# Nanobody design against a bacterial zinc ribbon protein

The target is a putative zinc ribbon domain-containing protein from bacteria.

Target sequence: MDFCQSCGMPLENPGDHGTGSDGGIDNDYWCHCLVAGRFTEPDITMEEMIDKVVGYMENHADIPKGQARPMLVTFMPTLKRWKGEGYFPPTLKHKN

Starting nanobody, numbered sequentially like the target: EVQLVESGGGLVQPGGSLRLSCAASGRIKNILVKGWYRQAPGKGRELVAGIPGRSDRTGYADSVKGRFTISRDNAKNTLYLQMNSLRPEDTAVYYCAFLTVTRIGGLYEYYFYWGQGTLVTVSS

The two are predicted to dock like this:
């Protein structure tokens, strides 16, 4: 059982997976998060992603308001995309 | 049937310690986070501590940070909350909760599993 390393969406079926730069199946990301090795929303922050997922839960999943957000604040930083100290725009990131 | 059962609550003096346990029965898929919530009289339910299903990166409410420790024993399917340096304001019913997600027919269904709660009273 795997989750998208950007948004937490379950990756249960082959069609759920995104694609790498070589067009092959990516094992870490959802098909709406990673296409051809690039994030579909490259500039979204972790906090904005949390807001999106909370909004989905509160509007579609019949979860009481306010109960899910604190758990997502705990969960999102564990995902590969969000691990680290802060946000780096893709054009400004350097390995030096 | 999936059930979460809390234990370990009770009456304790300020400065004391308690350890809460949450035994999970049945098989729960796709757990995003396990956590402890509490509800004090006249207040809403608030997350006290959380631990992701597949990580040891824990999170805590500011009011309990440094005093409470969440942990788990996957072999026993049990979640714990070690509560130290207890204060009267920690008095509440404490609930074990699991946030899960399951895909059904191309749609995702998020669900909280809740325990029945265990009362912690901190008083002289």
């Amino acid at each position: 059982m795997d989750f998208c390393q950007s948004c937490g969406m379950p990756l249960e079926n082959p069609g759920d997976h995104g694609t790498g730069s070589d067009g092959g199946i990516d094992n870490d990301y959802w098909c709406h998060c990673l296409v051809a090795g690039r994030f579909t929303e490259p500039d979204i922050t972790m906090e904005e992603m949390i807001d999106k997922v909370v909004g989905y839960m509160e509007n579609h999943a019949d979860i009481p308001k306010g109960q899910a957000r604190p758990m997502l604040v705990t969960f999102m930083p564990t995902l590969k995309r969000w691990k680290g100290e802060g946000y780096f725009p893709p054009t400004l990131k350097h390995k030096n | 049937e999936v059930q979460l059962v809390e234990s370990g609550g009770g009456l304790v003096q300020p400065g004391g310690s308690l350890r809460l346990s949450c035994a999970a029965s049945g098989r729960i898929k796709n757990i995003l986070v396990k956590g402890w919530y509490r509800q004090a009289p006249g207040k809403g339910r608030e997350l006290v501590a959380g631990i992701p299903g597949r990580s040891d990166r824990t999170g805590y409410a500011d009011s309990v940070k440094g005093r409470f420790t969440i942990s788990r024993d996957n072999a026993k399917n049990t979640l714990y909350l070690q509560m130290n340096s207890l204060r009267p304001e920690d008095t509440a019913v404490y609930y074990c909760a699991f946030l899960t997600v399951t895909r059904i027919g191309g749609l995702y269904e998020y669900y909280f599993y809740w325990g029945q709660g265990t009362l912690v009273t901190v008083s002289s």

All structures and binding effects here are computed predictions, not laboratory measurements.

## CDR2 and the neighbouring loops

Problem: The binder's Arg54 rests against target Phe3. Does p.Arg54Gly push affinity up or down?

Solution: Neither, by prediction, so the starting design stays. Glycine makes no lasting contact, suggesting that this packing contributes little.

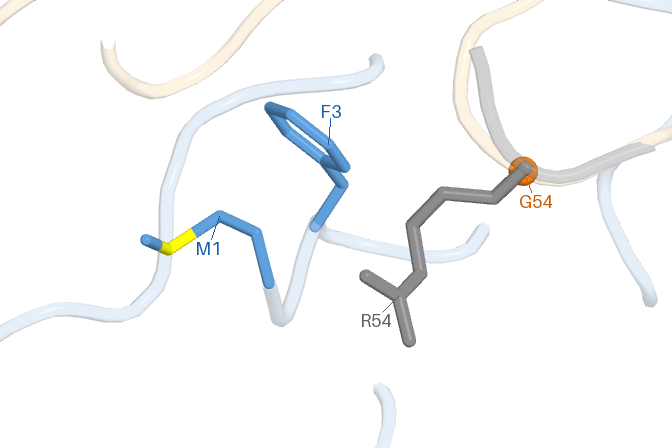
The p.Arg54Gly site near Met1 and Phe3, with the old side chain gray, the new one orange and target residues blue. Throughout, dashed lines are the polar contacts of just the one model drawn; the text counts only contacts that most of the models share.

Problem: The binder's Val33 meets target Met71, Thr74 and Phe75, while Leu107 has no regular partner. How does p.Val33Ala/p.Leu107Arg affect recognition?

Solution: Predicted recognition is essentially the same, and neither change is kept. Ala33 retains only Met71, while Arg107 hydrogen-bonds to target Tyr56. Loss and gain may cancel.

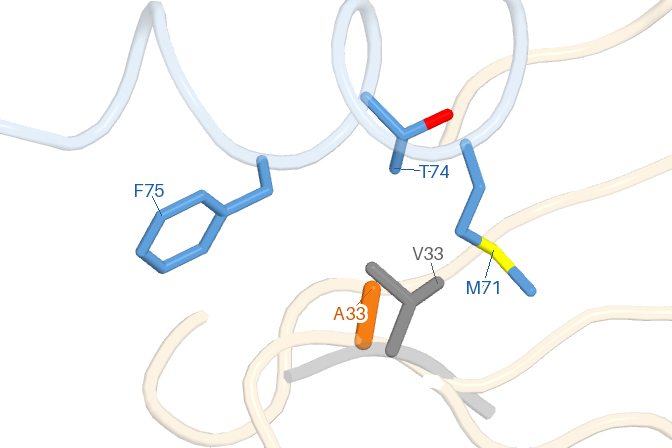
The p.Val33Ala site beside target Met71, Thr74 and Phe75.

## CDR3 and the Met71 surface

Problem: The binder's Tyr108 lies on target Met9 and Pro10, hydrogen-bonding to the latter's backbone. Its Phe112 covers target Ile63, Gln67, Ala68 and Met71. Does p.Tyr108Phe/p.Phe112Asn give better affinity?

Solution: No, predicted affinity is far poorer, and no reliable complex emerges. Putting polar asparagine on a largely hydrophobic patch is a plausible cause, though the lost tyrosine hydroxyl could contribute.

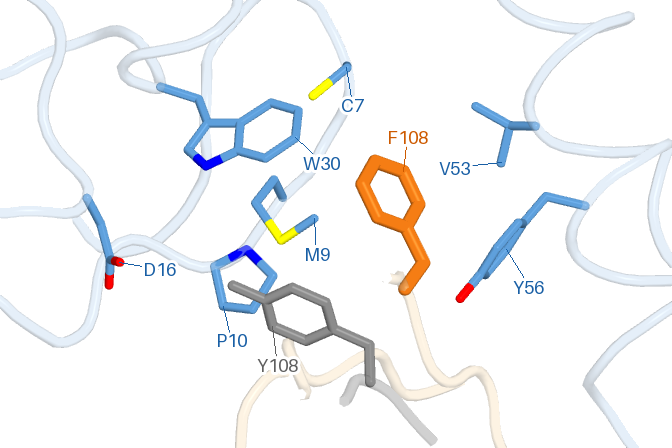
The p.Tyr108Phe site near target Met9, Pro10 and Tyr56.

Problem: The binder's Tyr110 contacts target Tyr56, Met57 and Ile63. Is the binder improved by p.Tyr110Pro?

Solution: It appears so: predicted binding strengthens, making this the best design so far and the base for further changes. Pro110 sits against target Met57, His60 and Ile63, where its compact ring may fit more easily and favor a turn.

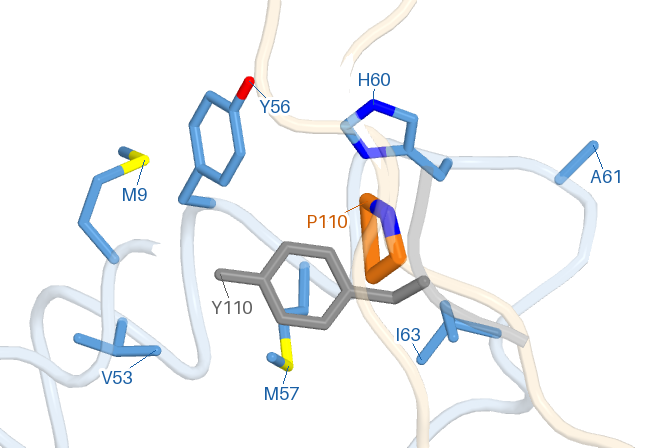
The p.Tyr110Pro site among target Tyr56, Met57, His60 and Ile63.

Problem: The binder's Gly35 grazes target Met71, and Glu109 brushes target His60. Which way does p.Gly35Ser/p.Glu109Leu move affinity?

Solution: Sharply down, in the prediction, with no trustworthy binding arrangement. Position 35 may lack room for a side chain, but the two changes cannot be separated here.

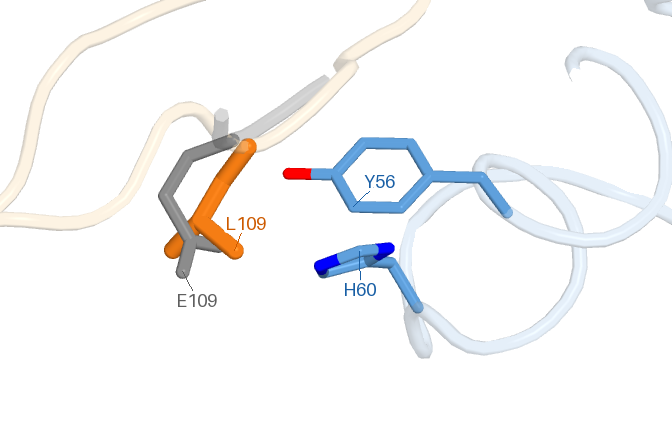
The p.Glu109Leu site near target Tyr56 and His60.

Problem: The binder's Tyr108 now contacts target Met9, Pro10, Tyr56 and Met57, with a backbone hydrogen bond to Tyr56. What does p.Tyr108Leu do to recognition?

Solution: Modelled recognition looks much the same, so tyrosine stays. Leucine retains Met9, Pro10 and Tyr56, and its backbone bonds to target His60. An aromatic ring seems unnecessary here.

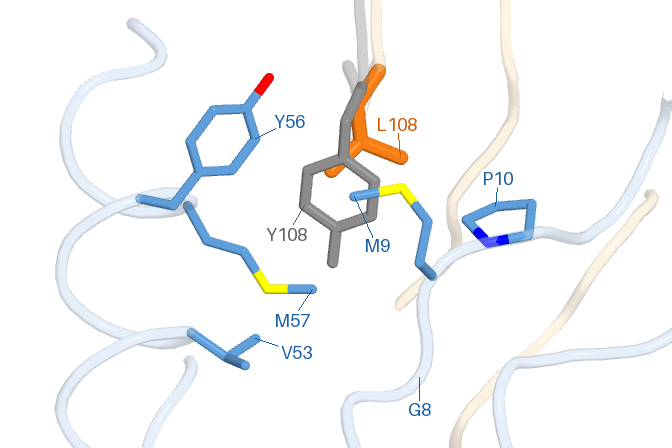
The p.Tyr108Leu site beside target Met9, Pro10, Tyr56 and Met57.

Problem: The binder's Ala97 just reaches target Met71, while Leu99 nestles against Met57, Met71 and Leu72. Does p.Ala97Tyr/p.Leu99Val beat the best design so far?

Solution: No, expected affinity is much poorer, and the binder cannot be placed with confidence. Tyrosine may crowd Met71, shorter valine may leave a hydrophobic gap, or both.

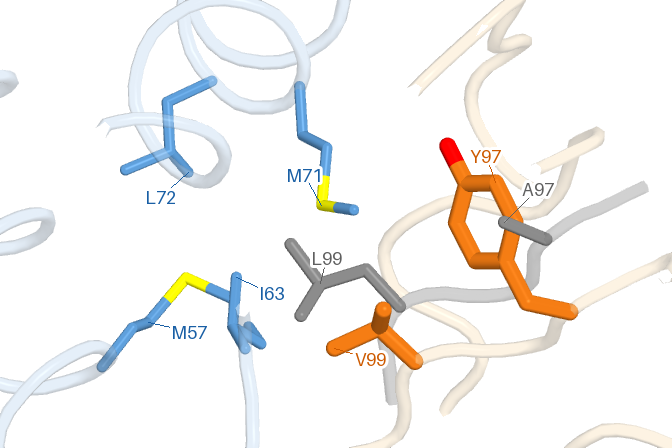
The p.Ala97Tyr/p.Leu99Val sites near target Met57, Met71 and Leu72.

## The base of CDR1 and CDR2

Problem: The binder's Gly35 skims target Met71, and Arg54 now forms a salt bridge with target Asp2. Does p.Gly35Ser/p.Arg54Lys improve the binder?

Solution: It appears not; predicted binding worsens greatly. Ser35 presses on Met71, and Lys54 trades the salt bridge for target Phe3. Serine at 35 has now accompanied two large drops, which suggests crowding without proving it.

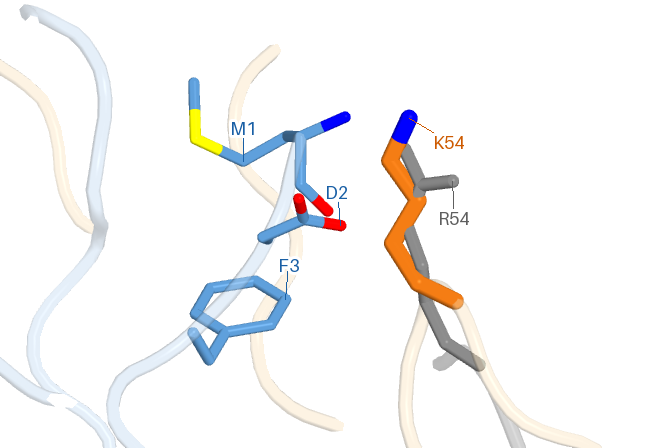
The p.Arg54Lys site near target Met1, Asp2 and Phe3.

Problem: The binder's Gly50 lightly touches target Thr74, while Arg54 pairs with target Asp2. Does p.Gly50Lys/p.Arg54Ser raise or lower affinity?

Solution: It lowers predicted affinity steeply. Lys50 lies against Thr74, hydrogen-bonding to it and to the backbone of target Pro70, while Ser54 only grazes target Met1. Burying a long, charged side chain, along with losing the salt bridge, may outweigh the new bonds.

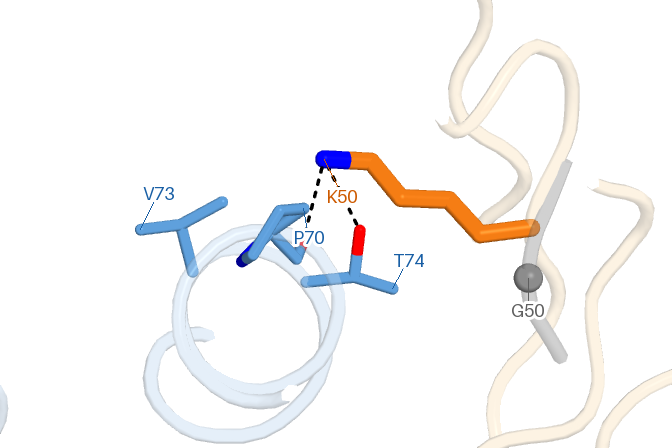
The p.Gly50Lys site beside target Pro70, Val73 and Thr74.

Problem: The binder's Gly35 borders target Met71, and Tyr108 spans target Met9, Pro10, Tyr56 and Met57. How does recognition respond to p.Gly35Tyr/p.Tyr108Leu?

Solution: Predicted recognition suffers badly, leaving no dependable pose. Since p.Tyr108Leu alone is neutral, Tyr35 is the likely cause, probably because its ring cannot fit beside Met71.

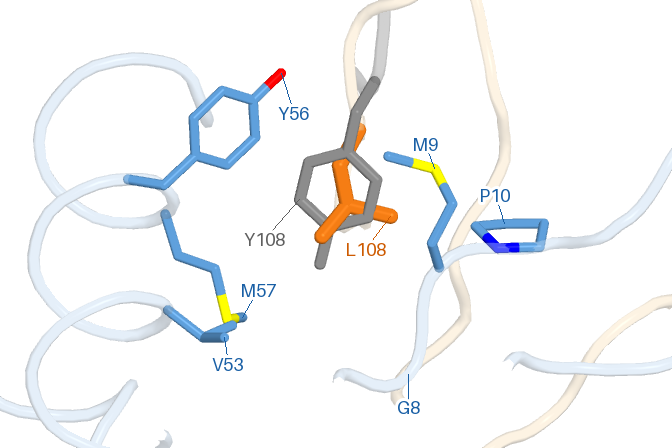
The p.Tyr108Leu site near target Met9, Pro10, Tyr56 and Met57.

## The CDR3 loop along Tyr56 and Met57

Problem: The binder's Pro110 touches target Met57, His60 and Ile63. Does p.Pro110Met offer better affinity?

Solution: No, computed affinity is poorer. Methionine keeps Met57 and Ile63 but loses His60, and the binder's Arg103 stops packing against target Glu12. Like tyrosine, it may be too large for this bend.

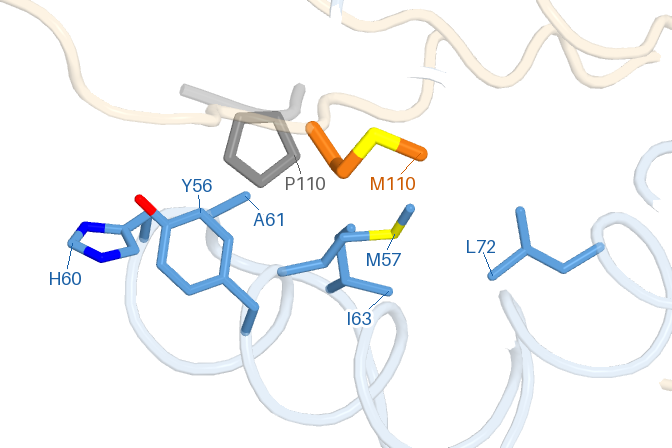
The p.Pro110Met site among target Met57, His60 and Ile63.

Problem: The binder's Pro52 rests on target Thr78, and Pro110 on target Met57, His60 and Ile63. Is p.Pro52Ala/p.Pro110Gly an improvement?

Solution: It appears not; predicted binding hardly changes, and both prolines stay. Ala52 only brushes target Thr74 and Thr78, and Gly110 skims Met57, Ala61 and Ile63. Glycine also accommodates turns, so small size and backbone shape may matter more than packing at 110.

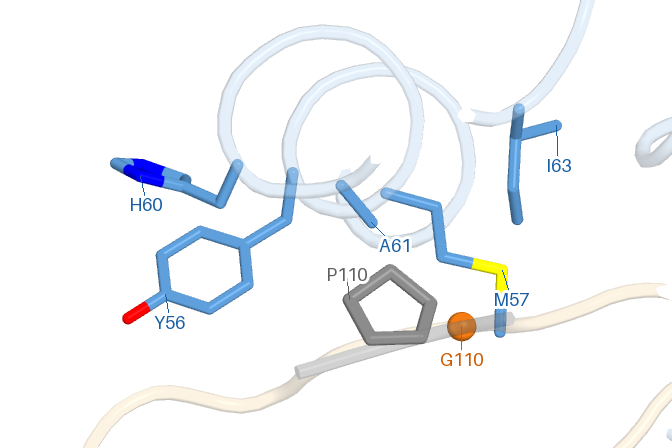
The p.Pro110Gly site near target Met57, Ala61 and Ile63.

Problem: The binder's Tyr108 covers target Met9, Pro10, Tyr56 and Met57, while Glu109 scarcely meets target His60. Does p.Tyr108Pro/p.Glu109Ser send affinity up or down?

Solution: Up, by prediction, and both changes join the best design so far. Pro108 keeps Met9 and Tyr56, including the backbone bond to Tyr56, while Ser109 has no regular partner. The binder's Arg103 gains a hydrogen bond to Pro10's backbone. Proline may preorganize the loop, though its effect is not isolated.

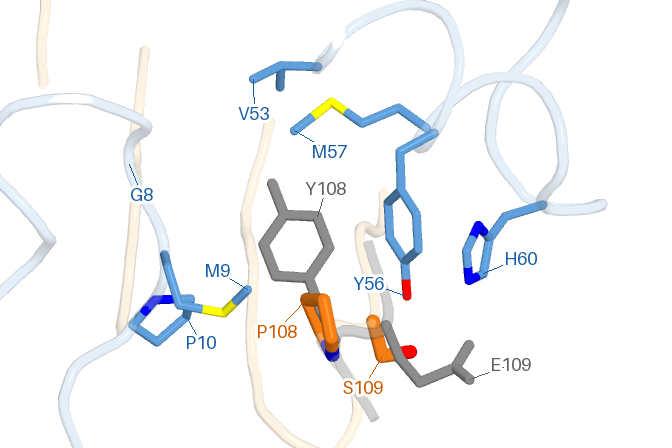
The p.Tyr108Pro/p.Glu109Ser sites near target Met9, Tyr56 and His60.

## The Phe3 patch and the flanks of CDR3

Problem: The binder's Leu32 contacts target Phe3 and Phe75, and Ser109 is unengaged. What is the effect of p.Leu32Met/p.Ser109Glu on recognition?

Solution: Predicted recognition is about the same, so neither change carries forward. Met32 additionally reaches target Met57, and Glu109 brushes His60 again. Either both matter little or they offset each other.

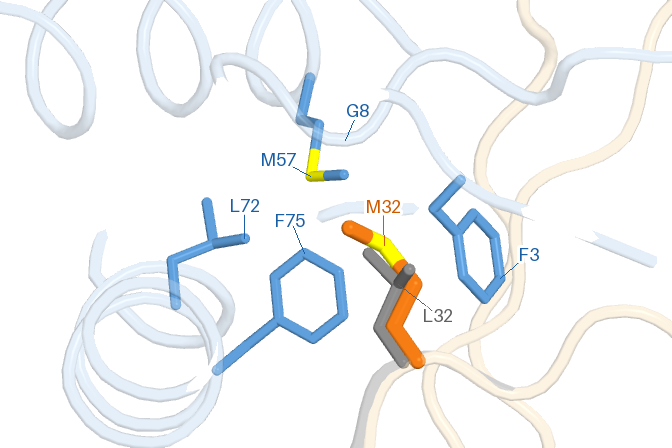
The p.Leu32Met site among target Phe3, Met57 and Phe75.

Problem: The binder's Arg54 bonds to target Asp2 and Met1's backbone, while Pro108 meets target Met9 and Tyr56. Does p.Arg54Ser/p.Pro108Tyr give better affinity than the best design so far?

Solution: No, modelled affinity is poorer. Ser54 loses both bonds. Tyr108 adds target Pro10 and a backbone bond to His60, but the binder's Arg103 loses its bond to Pro10. The missing polar contacts or a looser loop could be responsible.

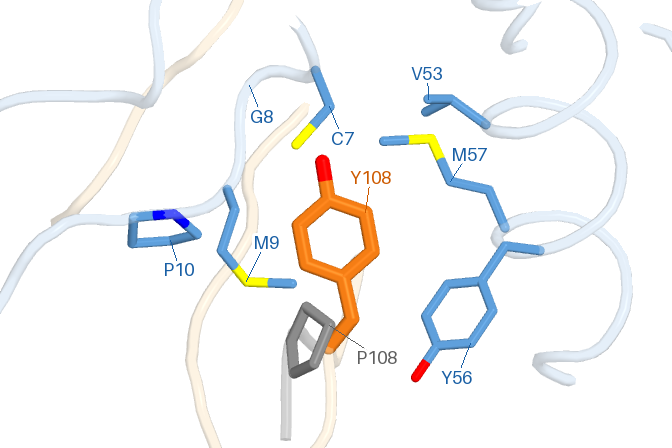
The p.Pro108Tyr site beside target Met9, Pro10 and Tyr56.

Problem: The binder's Asn30 lies against target Met1 and Phe3, and Leu32 against Phe3 and Phe75. Is the binder improved by p.Asn30Gly/p.Leu32Met?

Solution: It appears so: predicted binding improves, and both changes are kept. Gly30 barely reaches its old partners, while Met32 adds target Met57 and Leu72, and the binder's Val101 now meets Phe3. Since Met32 brings no gain when paired with Glu109, glycine may help it settle into this hydrophobic pocket.

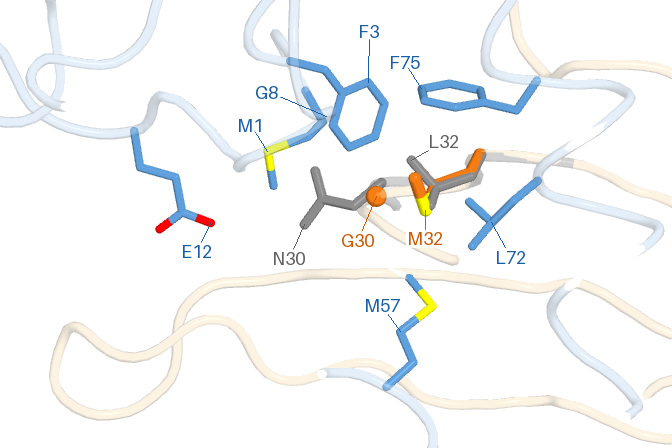
The p.Asn30Gly/p.Leu32Met sites near target Phe3, Met57, Leu72 and Phe75.

Problem: The binder's Pro108 meets target Met9 and Tyr56, and Phe112 spans target Ile63, Pro64, Gln67, Ala68 and Met71. Where does p.Pro108Tyr/p.Phe112Leu take affinity?

Solution: Down, according to the prediction. Tyr108 adds target Pro10 but loses the backbone bond to Tyr56, and Leu112 retains only Ile63 and Met71. Both a looser loop and reduced hydrophobic coverage are plausible causes.

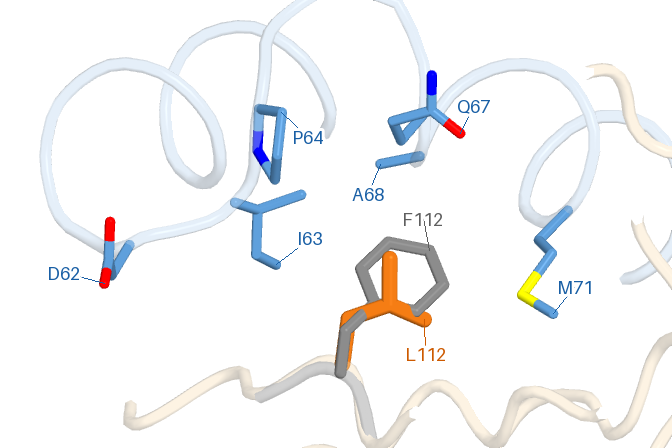
The p.Phe112Leu site beside target Ile63, Pro64, Gln67, Ala68 and Met71.

## What this target wants from a binder

The best design overall carries p.Asn30Gly/p.Leu32Met/p.Tyr108Pro/p.Glu109Ser/p.Tyr110Pro. It is predicted to bind far better than the starting nanobody, with a confidently modelled interface.

Final sequence: EVQLVESGGGLVQPGGSLRLSCAASGRIKGIMVKGWYRQAPGKGRELVAGIPGRSDRTGYADSVKGRFTISRDNAKNTLYLQMNSLRPEDTAVYYCAFLTVTRIGGLPSPYFYWGQGTLVTVSS

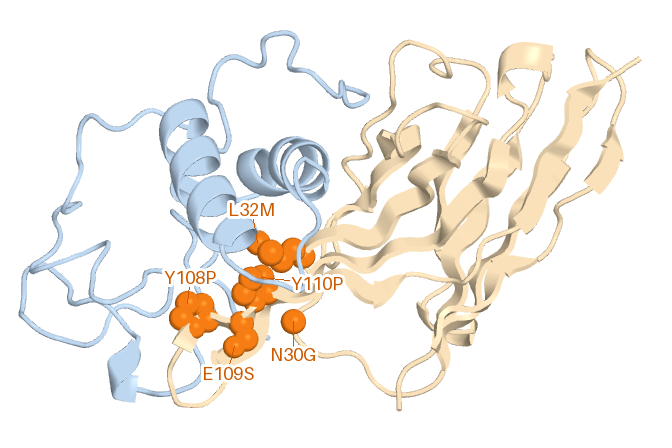
The final complex, with the target pale blue, the binder pale orange and side chains that differ from the start as orange spheres.

The predictions favor hydrophobic coverage of the target's Phe3, Met57, Ile63, Met71, Leu72 and Phe75. The binder supplies it through Met32, paired with Gly30, along with Leu99 and a broad aromatic ring at Phe112. Along target Tyr56 and Met57, they favor compact, turn-friendly residues, with proline at binder positions 108 and 110.

Charged residues line the rim: binder Arg54, Arg103 and Asp62 pair with target Asp2, Asp16 and Lys93, respectively, although their individual value is not established.

The predictions argue against bulky side chains at binder position 110 and smaller or polar ones at 112. They also favor leaving the binder's Gly35, Gly50 and Ala97 small. Every design enlarging one of them fares far worse, albeit always alongside a second change, so a residue that scarcely touches this target is not necessarily one with room to grow.